Q: The target is gamma-soluble NSF attachment protein.

Target sequence: MAAQKINEGLEHLAKAEKYLKTGFLKWKPDYDSAASEYGKAAVAFKNAKQFEQAKDACLREAVAHENNRALFHAAKAYEQAGMMLKVSNTVSKWLWRYSELANS

Starting minibinder: SDERIIRLVALAIALVRGVLRGASDDDINDVEKELESVSGGGSSFDALEKLLDRVRSSNPSDRRRLARRLFRILLRMIRELVDDDDD

A: All structures and binding effects here are computed, not measured.

Q: Claim: the design with A14N and R21K binds about as well as the starting baseline. True or false?

A: False; it is predicted to bind far worse. The binder's Ala14 rests against the target's Leu71, Ala75 and Tyr78, while its Arg21 forms a salt bridge with target Glu66 and a hydrogen bond with Asn67. The variant has no reliable pose. Polar asparagine may suit that hydrophobic patch poorly, but the two effects cannot be separated.

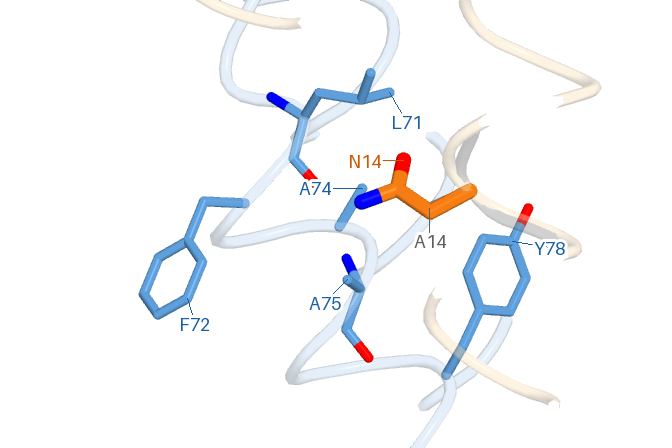
A14N laid onto the earlier pose, with the old side chain gray, the new one orange, and target residues including Leu71, Ala75 and Tyr78 blue. Dashes in these pictures mark polar contacts in a single prediction; some don't hold up in repeat predictions, and the text doesn't count them.

Q: Weaker or stronger: the binder with R7K and R21E?

A: Much weaker in the prediction, with no convincing placement. Binder Arg7 lies against target Glu79, near the like charge of Lys76, and lysine keeps its charge. Glutamate replacing Arg21 would face target Glu66, turning attraction into repulsion, so it is the likelier cause, though it is not tested alone.

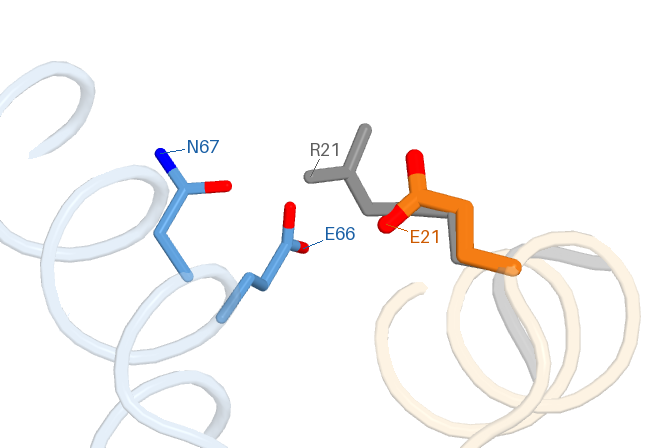
R21E laid onto the earlier pose, beside target Glu66 and Asn67.

Q: Does A23G tend to improve or spoil binding?

A: It is predicted to spoil it badly. Ala23, in a binder loop, only grazes the target's Arg69 and Leu71, so contacts hardly explain why the variant lacks a dependable pose. Glycine may make the loop too flexible.

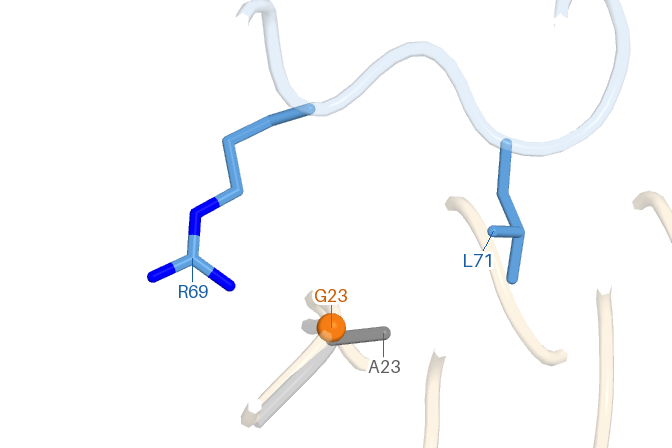
A23G laid onto the earlier pose, near target Arg69 and Leu71.

Q: Summarise the binding consequence of L75S.

A: Enhanced predicted binding, making this the new baseline. Leu75, in the binder's fourth helix, has no steady target contact, and serine just brushes target Tyr98. The gains appear on the first helix, where binder Ile6, Ala12 and Ile13 now meet target Trp94, Tyr98 and Leu101, respectively. Perhaps the smaller side chain lets that target helix settle closer.

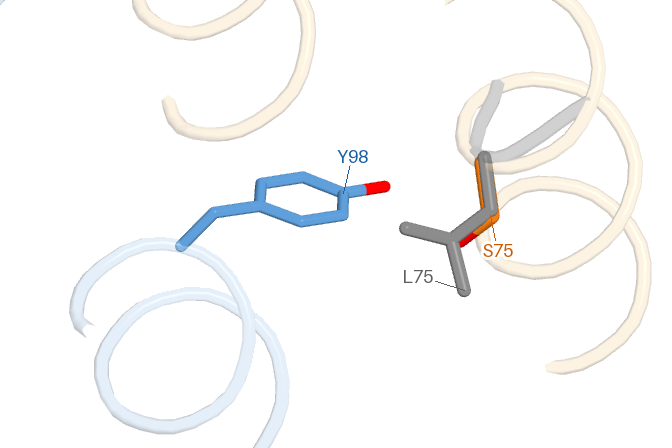
L75S near target Tyr98, with the old binder laid onto the new pose.

Q: True or false: E3K with V31Y changes binding very little from that baseline.

A: False; modelled binding deteriorates sharply, and the pose becomes uncertain. Binder Glu3 touches target Met83 and pairs with Lys86, while binder Val31 leans on target Leu71. Lysine could repel Lys86 and tyrosine could crowd Leu71; either or both may be responsible.

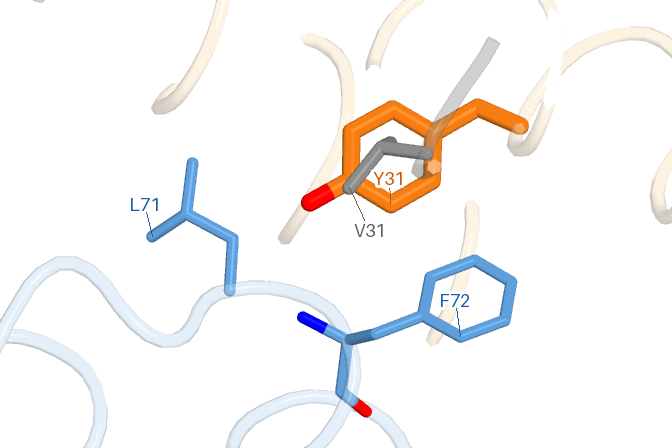
V31Y beside target Leu71 and Phe72.

Q: How should the I13E design rank against the baseline?

A: Far below it in predicted binding. The binder's Ile13 nestles among the target's Tyr78, Trp94, Tyr98 and Leu101. With glutamate no reliable complex emerges, probably because burying a charge among these rings and hydrocarbon chains strips away its water without offering a partner.

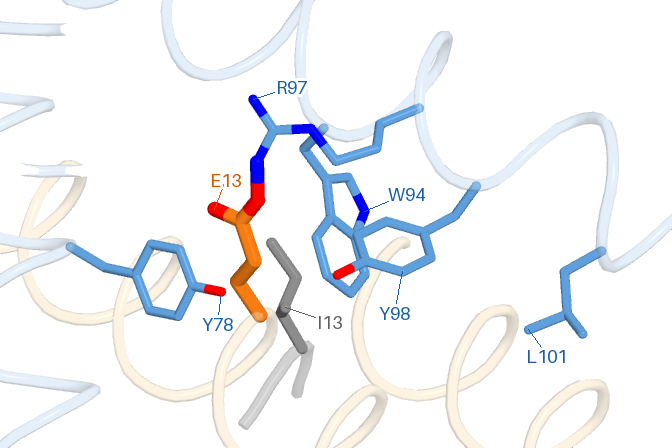
I13E among target Tyr78, Trp94, Tyr98 and Leu101.

Q: Claim: the I6K design and the baseline bind about equally. True or false?

A: False; predicted binding is far worse, with no trustworthy pose. Binder Ile6 fits against target Gly82, Met83 and Trp94, along with Glu79 and Lys86. Despite those charged neighbours, the spot seems to need a hydrophobic side chain.

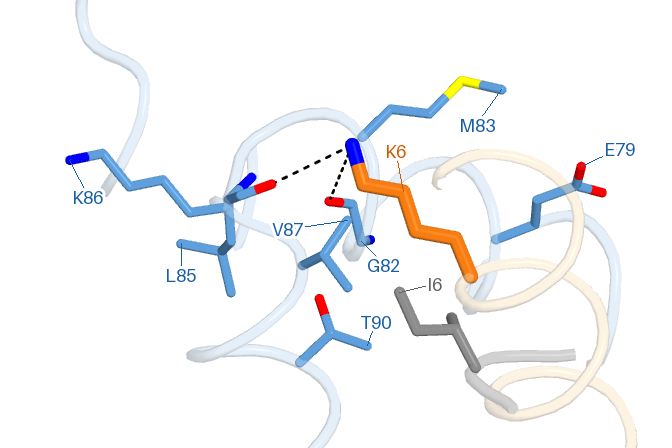
I6K near target Glu79, Gly82, Met83 and Lys86.

Q: Weaker or stronger with F71R?

A: Stronger, as modelled, so it joins L75S in the baseline. Phe71, on the binder's fourth helix, lies against target Tyr98, Ser99 and Ala102. Arginine instead reaches target Asn103 and hydrogen-bonds to it, suggesting that a long polar side chain suits this edge. The gain comes even though binder Arg21 loses its salt bridge to target Glu66.

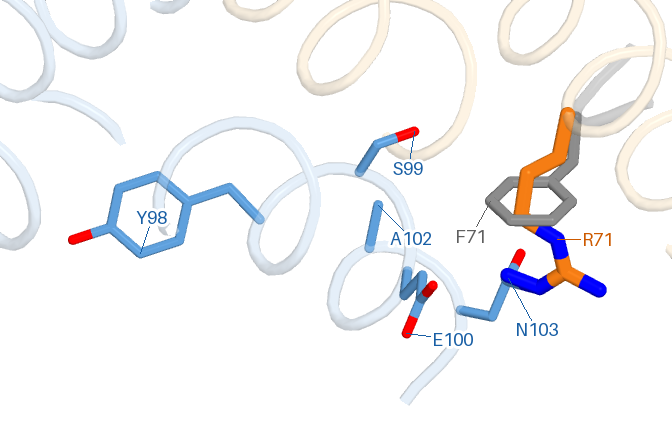
F71R beside target Tyr98, Ser99, Ala102 and Asn103.

Q: Do V9Q and D27Q together improve or spoil binding?

A: They improve predicted binding, and both carry forward. Binder Val9 scarcely reaches target Leu95, whereas Gln9 rests against it. On the second helix, Asp27 touches only target Leu71; Gln27 also contacts target Arg69 and hydrogen-bonds to its backbone. Binder Ile13 gains target Leu95, Leu20 replaces Val16 against target Ala102, and Arg21 recovers its salt bridge. Glutamine's reach may help at both sites, but neither substitution can take sole credit.

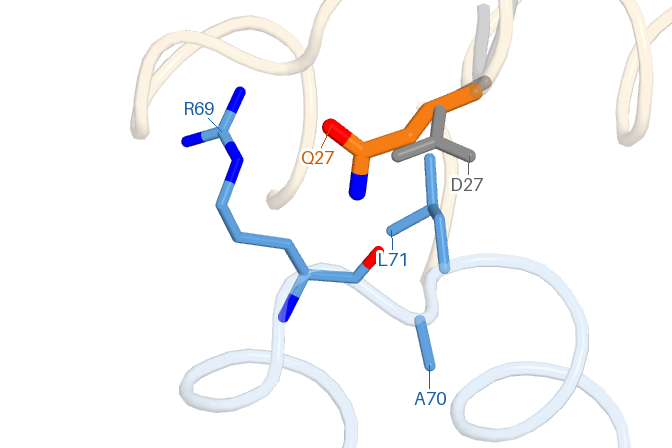
D27Q beside target Arg69, Ala70 and Leu71.

Q: Summarise what R64S does to binding.

A: Predicted binding is essentially unaltered, and the baseline stays. Binder Arg64 only skims target Asn103 and Ser104, and serine makes no lasting contact, so there seems little to lose. Elsewhere, binder Arg17 gains packing against target Tyr78, while Ile13 and Leu20 part from target Tyr98 and Ala102.

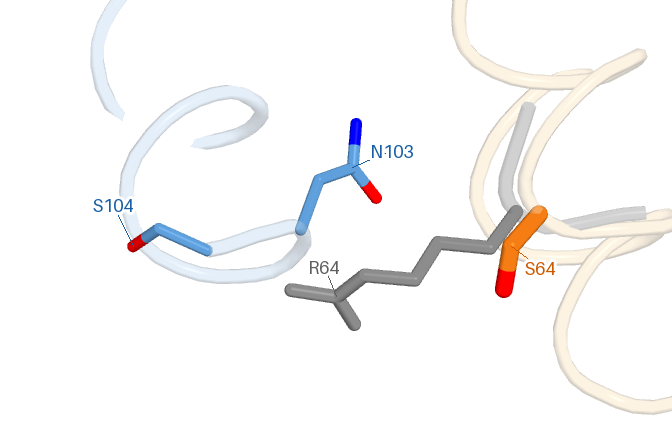
R64S near target Asn103 and Ser104.

Q: True or false: Q27L changes binding very little.

A: False; computed binding falls steeply. Leucine still touches target Arg69 and Leu71, but its side chain cannot make glutamine's hydrogen bond to the Arg69 backbone. Binder Leu20 also leaves target Ala102. Packing alone appears to be a poor replacement at this target loop.

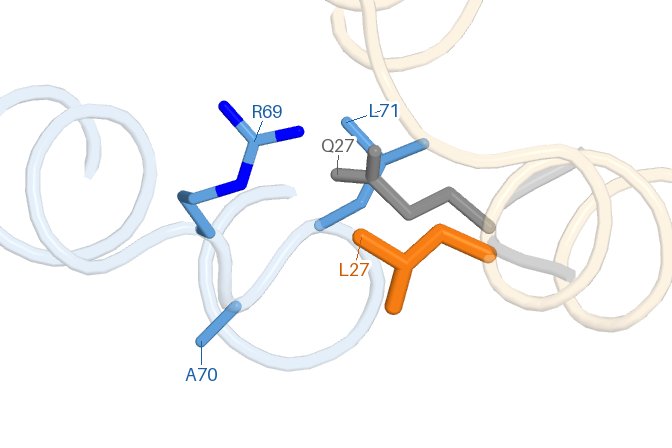
Q27L beside target Arg69, Ala70 and Leu71.

Q: Where does L20A rank against the baseline?

A: About level in predicted binding, so it is not kept. Shortening binder Leu20 removes its contact with target Ala102, and the salt bridge from binder Arg21 to target Glu66 also goes. Neither seems essential here.

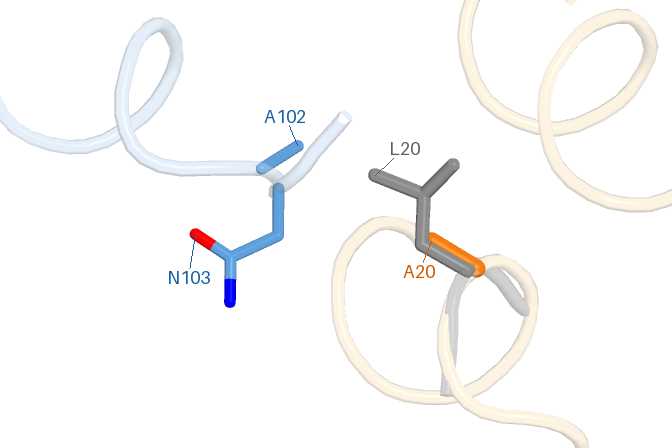
L20A near target Ala102 and Asn103.

Q: Claim: the L20M design and the baseline bind about equally. True or false?

A: True, according to the prediction, and leucine stays. Methionine makes only glancing contact with target Ala102, while binder Arg71 gains that residue and loses target Trp96. Binder Ile13 loses target Leu95, and Arg7 no longer sits near target Lys76. Position 20 looks tolerant.

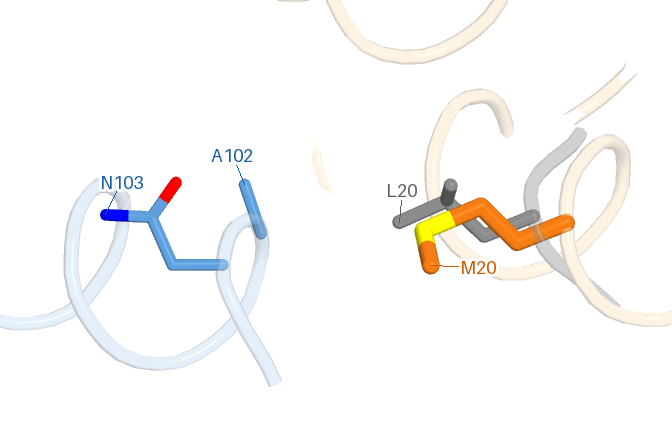
L20M near target Ala102 and Asn103.

Q: Weaker or stronger: Q9E with A10M?

A: Far weaker by prediction, without a credible pose. Binder Gln9 lies on target Leu95, and binder Ala10 sits against target Tyr78 and Glu79. A charge beside leucine may be costly, or methionine may not fit alanine's space; the pair leaves this unresolved.

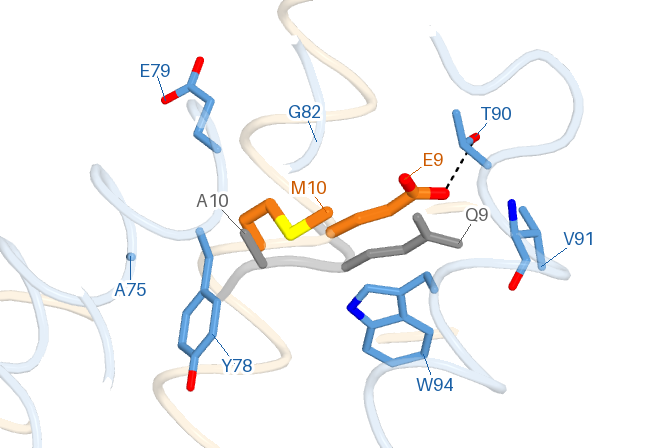
Q9E and A10M with target residues including Tyr78, Glu79, Val91 and Trp94.

Q: Do R7W and A14I tend to improve or spoil binding?

A: They are expected to spoil it severely, despite wider contacts. Trp7 gives up arginine's salt bridge to target Glu79 and spreads over Phe72, Ala75, Lys76 and Glu79. Ile14 adds target Ala74 and Tyr78 to alanine's Leu71 and Ala75. However, binder Arg21 loses its hydrogen bond to target Asn67, and Leu20 and Gln27 lose packing against target Ala102 and Arg69. Extra bulk at either site may shift the binder out of position.

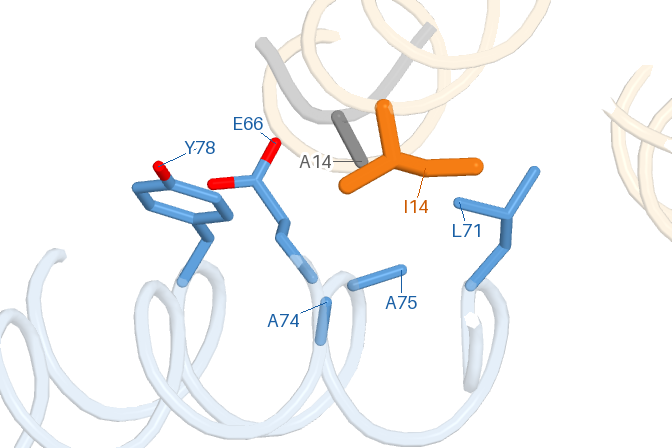
A14I among target Leu71, Ala74, Ala75 and Tyr78.

Q: Summarise the binding consequence of Q27V.

A: Greatly reduced predicted binding. Valine keeps target Leu71 but loses both the packing and the hydrogen bond to Arg69. Other contacts rearrange along the target helix from Trp94 to Ala102, with gains and losses. As with leucine, the missing hydrogen bond is a plausible cause.

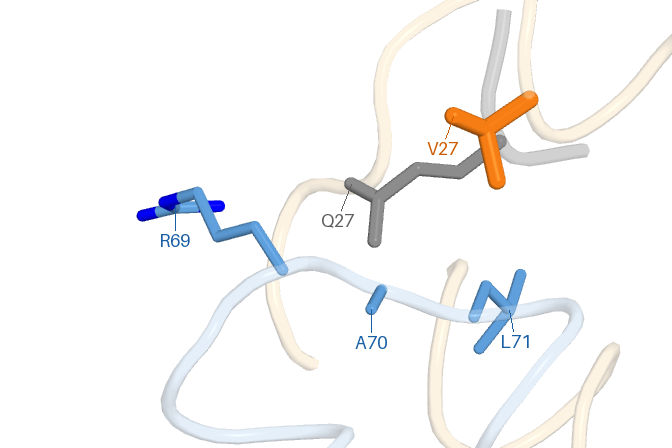
Q27V beside target Arg69, Ala70 and Leu71.

Q: True or false: A10P changes binding very little.

A: False; modelled binding is far poorer, and no pose is dependable. Ala10 faces target Tyr78 and Glu79 from the middle of the binder's first helix. Proline lacks the backbone hydrogen that a helix needs, so it probably distorts this main binding surface.

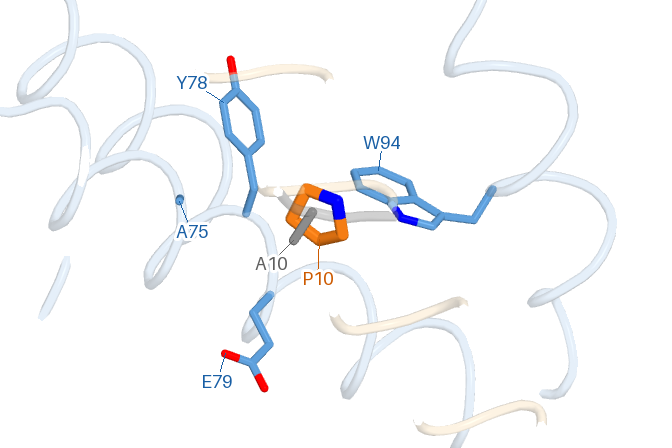
A10P near target Ala75, Tyr78, Glu79 and Trp94.

Q: Which design is best overall?

A: The one combining V9Q, D27Q, F71R and L75S. It is predicted to bind far better than the start, with a confidently modelled interface.

Its sequence: SDERIIRLQALAIALVRGVLRGASDDQINDVEKELESVSGGGSSFDALEKLLDRVRSSNPSDRRRLARRLRRILSRMIRELVDDDDD

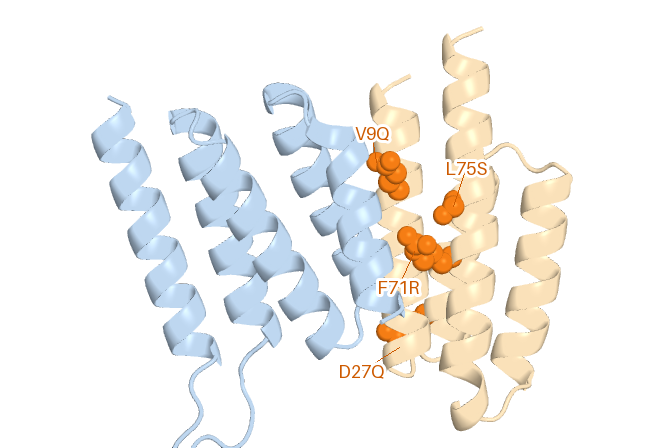
The final complex, with the target pale blue, the binder pale orange and side chains that differ from the start as orange spheres.

Q: What does this target want from a binder?

A: The predictions favor an unbroken first helix with a hydrophobic face: Ile6 against target Gly82 and Met83, Ile13 against target Tyr78, Leu95 and Tyr98, and small alanines at 10 and 14. Complementary charges flank it, with binder Glu3 meeting target Lys86, Arg7 meeting target Glu79, and Arg17 and Arg21 meeting target Glu66.

Around that core, they favor glutamine at 27 for its hydrogen bond to the target's loop, glutamine at 9 beside target Leu95, and arginine at 71 and serine at 75 near target Trp96. Binder positions 20 and 64 tolerate the substitutions tried.

They disfavor charge at 6 or 13, proline at 10, glycine at 23 and hydrophobic replacements at 27. Reversed charges at 3 or 21 and larger residues at 10 or 14 also look risky, though that evidence comes only from paired substitutions.